Interviewer: The target is a DUF3788 domain-containing protein, or possibly one domain of it: MPYERIISKEHRPSNENILKTIGDITYWLELRQYLESSYDFTPELIDGGKHGWAIRYRRSGKTLCNLIPEKGAFTVLIVLGKKEAEKALSIMDQLNANVRQLLDNAKQLHDGRWLWIRVRKQGDVKSIKELLKIKRKPKKAE

The starting design is a 67-residue minibinder: NKLEKKLSIMKEIFKQLLKLLQKLQSGKSNNPAHKRAIKILKKILIAFHSAYVKVYKKYKKEKKKSQ

Co-folded model of the target and the binder:
Amino acid sequence: MPYERIISKEHRPSNENILKTIGDITYWLELRQYLESSYDFTPELIDGGKHGWAIRYRRSGKTLCNLIPEKGAFTVLIVLGKKEAEKALSIMDQLNANVRQLLDNAKQLHDGRWLWIRVRKQGDVKSIKELLKIKRKPKKAE
Amino acid sequence: NKLEKKLSIMKEIFKQLLKLLQKLQSGKSNNPAHKRAIKILKKILIAFHSAYVKVYKKYKKEKKKSQ
Repeated sequence: MPYERIISKEHRPSNENILKTIGDITYWLELRQYLESSYDFTPELIDGGKHGWAIRYRRSGKTLCNLIPEKGAFTVLIVLGKKEAEKALSIMDQLNANVRQLLDNAKQLHDGRWLWIRVRKQGDVKSIKELLKIKRKPKKAE
Repeated sequence: NKLEKKLSIMKEIFKQLLKLLQKLQSGKSNNPAHKRAIKILKKILIAFHSAYVKVYKKYKKEKKKSQ
């Protein structure tokens, strides 16, 4: 396995274990705060099986994204439906090189394009926010 | 109103604390005091995020009652 994820069939990881695994939690905290302040989605810790434990942001059966802790990093999983993928391709110039390459290389499956974005730099975070806006409009400040 | 203003202030404080953490982590010091400051700031950010979530839940409850 190229990335070490938290895999335990019997025990959910604690938040402390998740943060310790990631190590440098700056981007993790930025994205979690963004998701929870900009959207009305409930975070849920889920057992992703072979993909590891993840925090899923879901509302009314629809998933916005999953955040997957890994040793030394984390991955954001975003699944883009056909129209969402077309919109993402139309804004390629606003995405950083890493996310552009992932989008170009992702095959269109019948359930969408699966983007596994390992977060390493601020450009990855900015690109993720743009993709999230395609899936759902952020709530307006009130 | 009071909760909306509180949430807005908390979002801004969180952004500033994140910027500070980024600056501290980009420093190339193995100084134990520097490492301790980074650890403390991470704990503060974690606690602040939890506090934000609690205030947001109160805001949602009050907004539902007014509808």

How does it sit on the target?

Designer: All the structures and binding effects here are computed, not measured. Two binder helices lie against a largely helical patch. On the first, Phe14 rests on target Leu29 and Gln33, Leu18 on target Glu30, and Leu21 on target Thr26. On the second, Ile46 meets target Leu19, Ile25 and Leu29, while His49 and Tyr52 cover target Arg32, Gln33, Glu36 and Ser37. Farther along, binder Tyr56 reaches target Lys139, and Lys60 pairs with target Asp40.

Interviewer: What does changing binder Ile46 to Met do?

Designer: The mutant underperforms in silico. Ile46 sits against the target's hydrophobic Leu19, Ile25 and Leu29, and with methionine the binder has no reliable placement. A compact, branched side chain may suit that patch better than a long, flexible one.

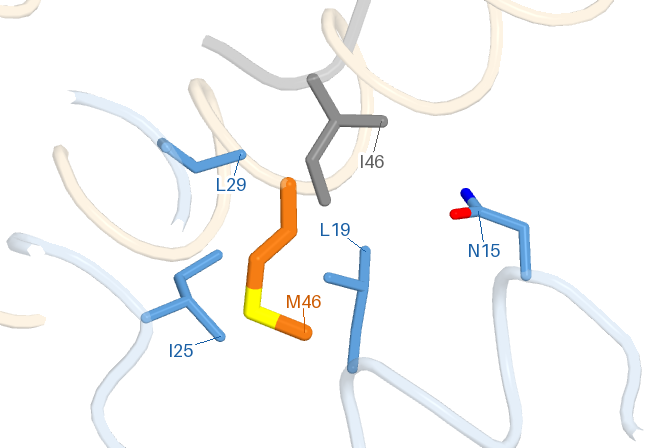
Binder Ile46 to Met, with the old side chain gray, the new one orange, and target Asn15, Leu19, Ile25 and Leu29 blue. Only one of the repeated predictions is pictured each time, with dashes for its possible hydrogen bonds; the description keeps to bonds found in a majority of the models.

Interviewer: And Tyr56 to Lys, on the binder's second helix?

Designer: That is a large predicted gain, and it becomes the running best. Tyrosine hydrogen-bonds to target Lys139, whereas lysine forms a salt bridge with target Glu36 and hydrogen-bonds to the backbone of Glu36 and Tyr39. Binder Tyr52 and Val53 also settle against Glu36. The charged amine probably suits this spot because it can engage both a carboxylate and backbone carbonyls.

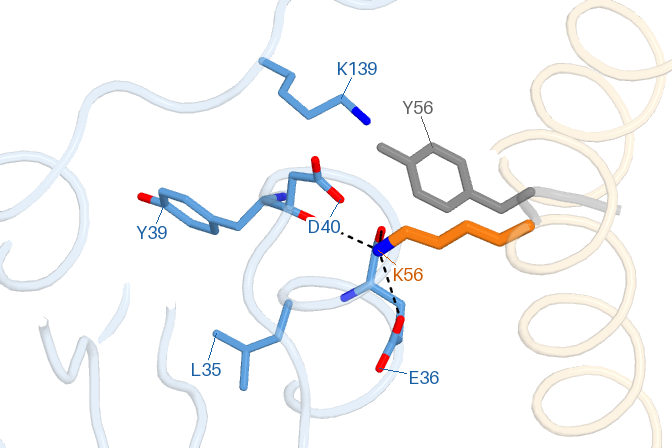
Binder Tyr56 to Lys, with target Glu36, Tyr39, Asp40 and Lys139.

Interviewer: How about binder Lys60 to Asn?

Designer: It is predicted to impair binding severely. The shorter, neutral asparagine only grazes target Asp40, losing that salt bridge, and binder Lys56 loses its bridge to target Glu36 too. The cost may reflect this wider disturbance.

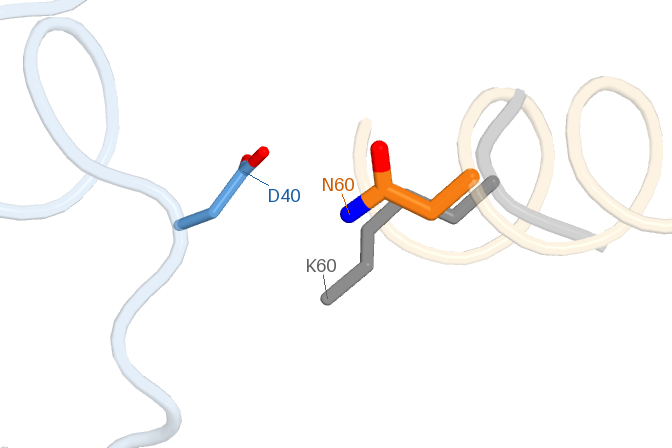
Binder Lys60 to Asn, beside target Asp40.

Interviewer: Suppose the binder takes Glu4 to Lys, Lys11 to Phe, Leu18 to Asp and Lys56 to Arg together.

Designer: The predicted loss is large. The original residues touch target Glu142, Ser37, Glu30 and Glu36 respectively, and the mutant finds no convincing fit. Aspartate might be repelled by Glu30, and arginine might not fit the lysine's site, but neither effect is isolated.

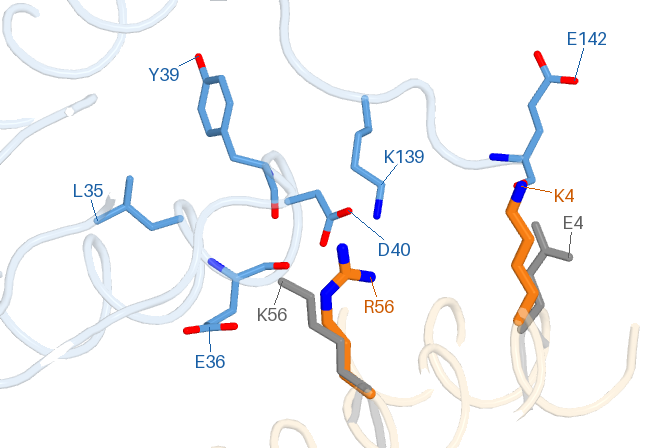
Binder Lys56 to Arg and Glu4 to Lys, laid onto the earlier pose, with target Glu36, Tyr39, Asp40 and Glu142.

Interviewer: What about binder Lys11 to Gly, Lys42 to Ala, Val53 to Ile and Lys60 to Arg?

Designer: Together they are expected to reduce affinity. Gly11 gives up target Ser37, Ala42 loses a salt bridge to target Asp24, and Ile53 stays on target Glu36. Arg60 leaves target Asp40 for Glu36, the Phe41 backbone, Thr42 and Pro43. Meanwhile, binder Leu21 and Ile46 come off target Thr26 and Leu29. Arginine's new contacts apparently cannot offset the losses, though no single substitution can be blamed.

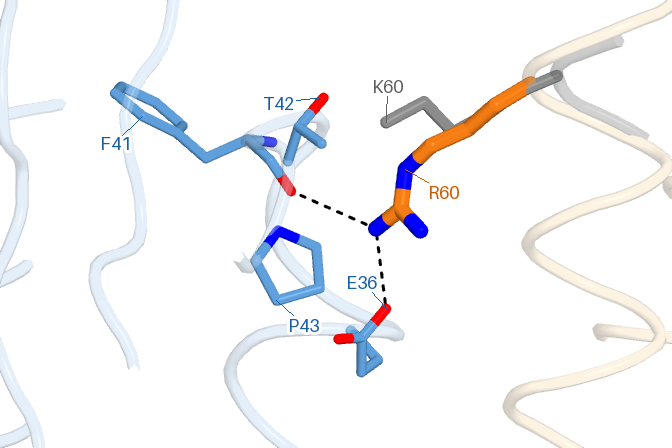
Binder Lys60 to Arg, with the old binder laid onto the new pose, near target Glu36, Phe41, Thr42 and Pro43.

Interviewer: And binder Glu4 to Gln, Leu18 to Glu, Leu45 to Phe and Tyr52 to Leu?

Designer: This mutant underperforms badly in silico, with no dependable bound arrangement. In the running best, Tyr52 spreads over target Gln33, Glu36 and Ser37, Leu45 brushes target Leu29, and Leu18 lies on target Glu30. Losing the ring, crowding Leu29 or placing an acid beside Glu30 could each contribute.

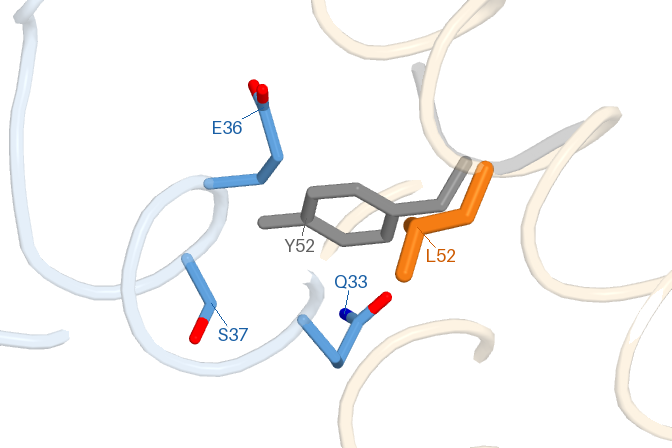
Binder Tyr52 to Leu, laid onto the earlier pose, with target Gln33, Glu36 and Ser37.

Interviewer: What happens with binder Lys56 to Phe?

Designer: Predicted binding is sharply impaired, and the binder's position becomes uncertain. Phenylalanine can supply neither the salt bridge to target Glu36 nor the backbone hydrogen bonds. Since tyrosine also trails lysine, the site seems to prefer a flexible, charged donor to an aromatic ring.

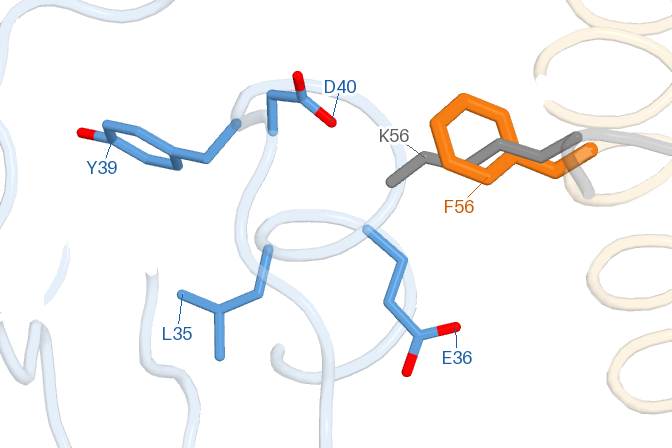
Binder Lys56 to Phe, with target Leu35, Glu36, Tyr39 and Asp40.

Interviewer: And Glu4 to Asp, near the binder's N-terminus?

Designer: Expected affinity is essentially unchanged, so Glu4 stays. The shorter acid no longer holds contact with target Glu142, which suggests that contact contributes little.

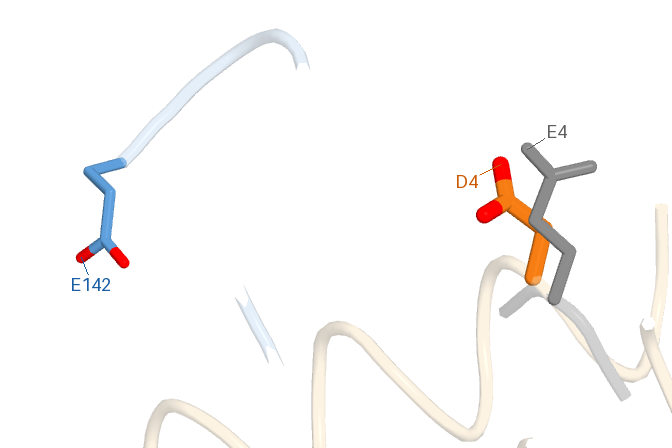
Binder Glu4 to Asp, with target Glu142.

Interviewer: How does binder His49 to Val fare?

Designer: It brings a large predicted loss. Histidine lies among target Arg32, Gln33 and Glu36 and hydrogen-bonds to Gln33, while the valine mutant has no well-defined docking. Valine probably lacks both the reach and the polarity for this stretch of helix.

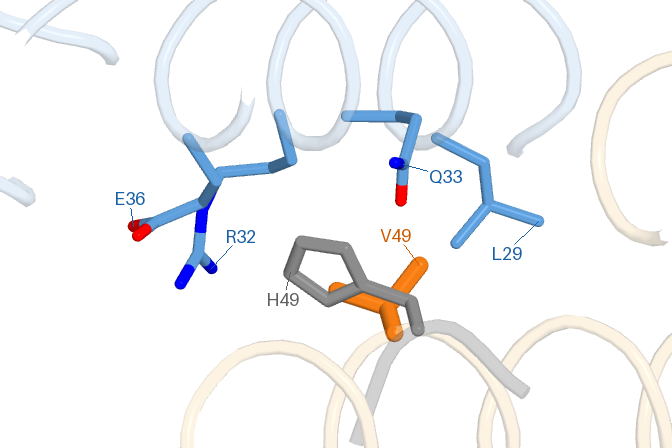
Binder His49 to Val, with target Leu29, Arg32, Gln33 and Glu36.

Interviewer: And binder Tyr52 to Phe?

Designer: The two are about level in silico, and tyrosine is retained. Phenylalanine covers the same target residues, Gln33, Glu36 and Ser37, so the ring appears to do the work without needing the hydroxyl.

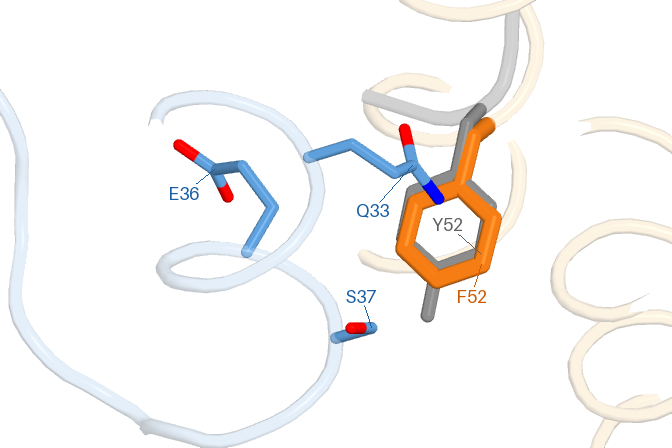
Binder Tyr52 to Phe, with target Gln33, Glu36 and Ser37.

Interviewer: What comes of binder Leu21 to Val, Gln22 to Ser, Leu45 to Ile and His49 to Arg?

Designer: The set is expected to reduce affinity greatly, and no trustworthy complex emerges. It shortens the side chains that reach target Thr26 and Gln122, reshapes the one near target Leu29, and replaces the histidine bonded to target Gln33. Losing histidine is a plausible cause, given the valine mutant, but the effects cannot be separated.

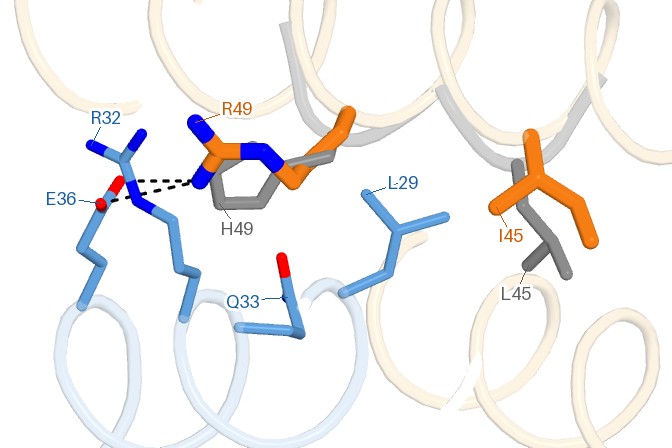
Binder His49 to Arg and Leu45 to Ile, with target Leu29, Arg32, Gln33 and Glu36.

Interviewer: What about Lys42 to Tyr, on the binder's second helix?

Designer: It outperforms the running best in silico and replaces it. Lysine makes a salt bridge with target Asp24. Tyrosine hydrogen-bonds to Asp24 instead, and both lies against target Ile25 and bonds to its backbone. Target Leu29 also trades contact with binder Ile46 for Leu45. A ring with a polar tip seems well matched to a loop with adjacent acidic and hydrophobic residues.

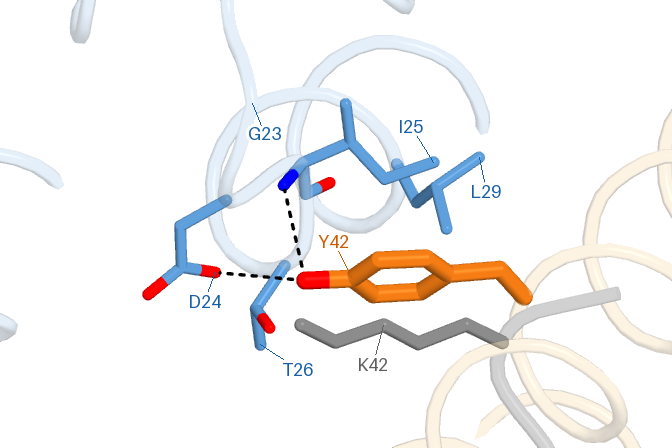
Binder Lys42 to Tyr, with target Gly23, Asp24, Ile25 and Thr26.

Interviewer: And binder Glu4 to Lys on its own?

Designer: There is no appreciable predicted change, and it is not adopted here. Glu4 has no stable partner in the running best, and lysine only skims target Glu142, while binder Lys11 picks up target Ala141. Charge at this position seems to matter little.

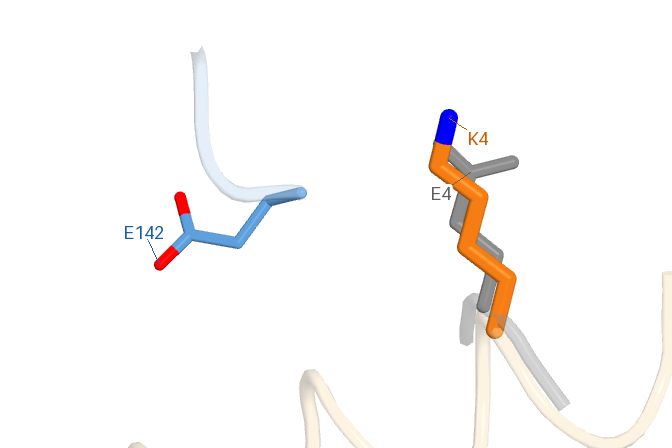
Binder Glu4 to Lys, with target Glu142.

Interviewer: What does binder Phe14 to Val do?

Designer: It is predicted to impair binding. The ring covers target Leu29 and Gln33, whereas valine scarcely reaches Gln33, and the binder shifts. Its Leu18 slides from target Glu30 to Thr26 and Leu29, its Lys11 leaves target Ser37, and its Gln25 loses a hydrogen bond to target Asp24. The ring's bulk probably holds the first helix in register.

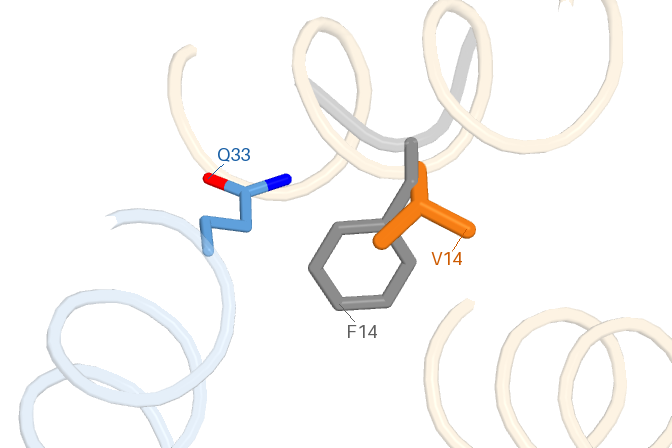
Binder Phe14 to Val, with the old binder laid onto the new pose, near target Gln33.

Interviewer: And binder Lys60 to Leu?

Designer: Predicted binding holds about steady, and lysine stays. Leucine still leans on target Asp40, without the salt bridge. That bridge therefore looks dispensable, at least with binder Tyr42 present, and its loss alone is unlikely to explain the asparagine mutant.

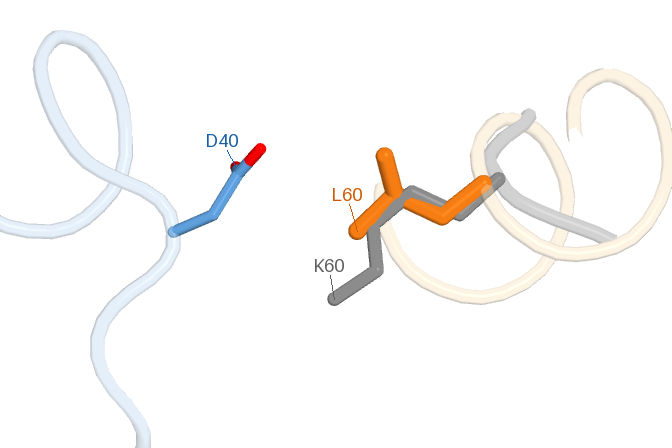
Binder Lys60 to Leu, beside target Asp40.

Interviewer: How about binder Ser26 to Glu, Tyr42 to Lys, Ala47 to Ile and Lys64 to Arg?

Designer: The result is a predicted loss. Lys42 regains the salt bridge to target Asp24 but gives up tyrosine's hold on target Ile25, and binder Gln25 and Leu45 lose their contacts with target Asp24 and Leu29. The other substituted positions have no lasting target contact before or after, so the reversion is the likeliest cause, though it is not isolated here.

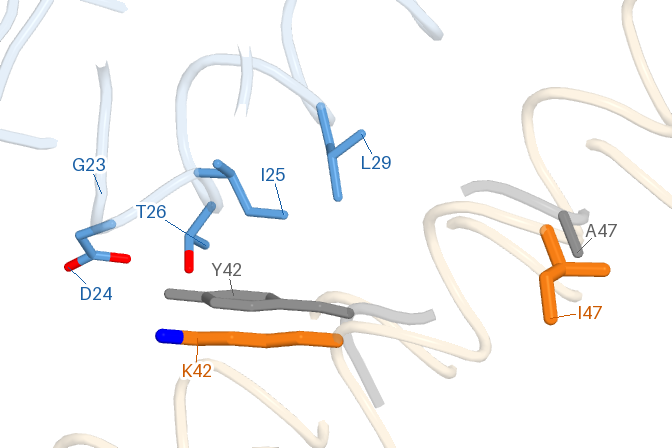
Binder Tyr42 to Lys and Ala47 to Ile, with target Asp24, Ile25, Thr26 and Leu29.

Interviewer: And binder Glu4 to Lys, Lys11 to Asn, Gln16 to Lys and Gln22 to Lys?

Designer: This combination is expected to enhance affinity and becomes the running best. Gln22 only brushes target Thr26, Glu30 and Gln122, whereas Lys22 rests on Thr26, forms a salt bridge with Glu30 and hydrogen-bonds to Gln122. Asn11 swaps contact with target Ser37 for a hydrogen bond to Gln33. Lys4 and Lys16 have no steady partners on the target, and binder Lys56 and Lys60 lose some packing. Positions 22 and 11 plausibly supply the gain, but neither substitution is tested alone.

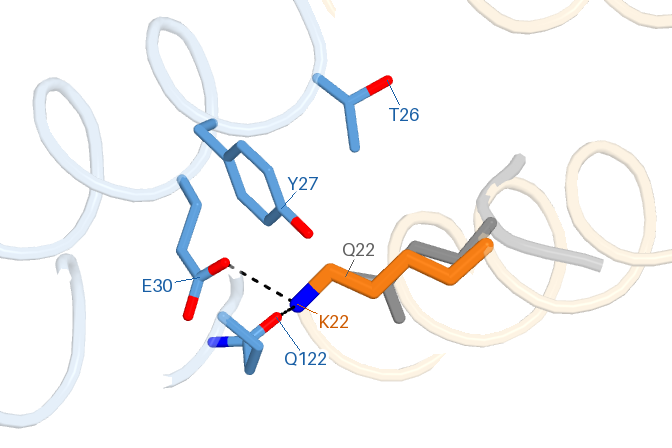
Binder Gln22 to Lys, with target Thr26, Tyr27, Glu30 and Gln122.

Interviewer: What about binder Phe14 to Asp?

Designer: It underperforms by a wide margin in silico. Without the ring on target Leu29 and Gln33, the binder cannot be placed with confidence. Like valine, aspartate removes bulk, and it probably adds the penalty of a charge beside hydrophobic Leu29 and acidic Glu30.

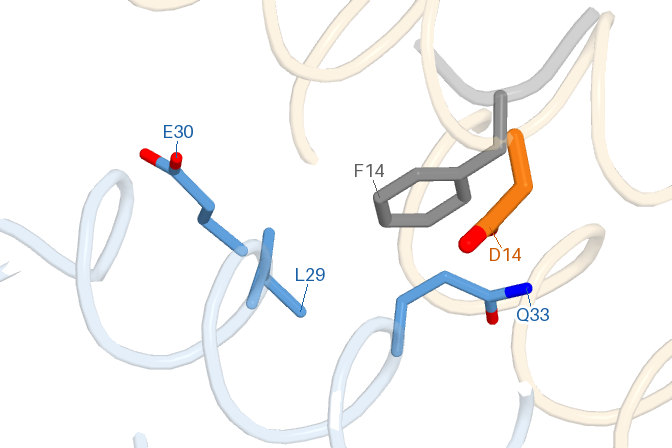
Binder Phe14 to Asp, laid onto the earlier pose, with target Leu29, Glu30 and Gln33.

Interviewer: Which design comes out best overall?

Designer: The one carrying Glu4 to Lys, Lys11 to Asn, Gln16 to Lys, Gln22 to Lys, Lys42 to Tyr and Tyr56 to Lys. It far outperforms the starting design in silico, with a confidently predicted interface.

Its sequence is: NKLKKKLSIMNEIFKKLLKLLKKLQSGKSNNPAHKRAIKILYKILIAFHSAYVKVKKKYKKEKKKSQ

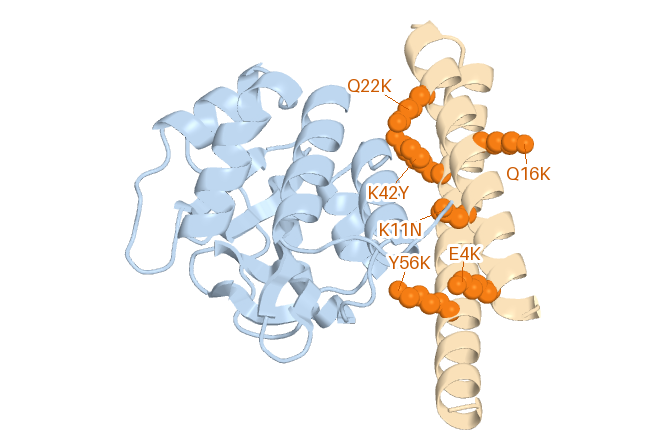
The whole final complex, with the target pale blue, the binder pale orange and the side chains that differ from the start as orange spheres.

Interviewer: So what does this target want from a binder?

Designer: The predictions favor a hydrophobic center bordered by partners for the target's acids. In the center, they favor bulky Phe14 over target Leu29 and Gln33, and branched Ile46 against target Leu19, Ile25 and Leu29. Alongside, they favor polar His49 bonding to target Gln33 and an aromatic ring at binder position 52. At the borders, they favor Lys56 at target Glu36 and the nearby backbone, and Tyr42 at target Asp24 and Ile25. Binder Lys22 at target Glu30 and Asn11 at target Gln33 are supported only as part of a group.

Binder position 4 is tolerant, and position 60 accepts lysine or leucine but fares poorly with asparagine. The predictions disfavor small or acidic residues at binder position 14, methionine at 46, valine at 49 and aromatic rings at 56. Less certainly, they also argue against an acid at binder position 18, facing target Glu30.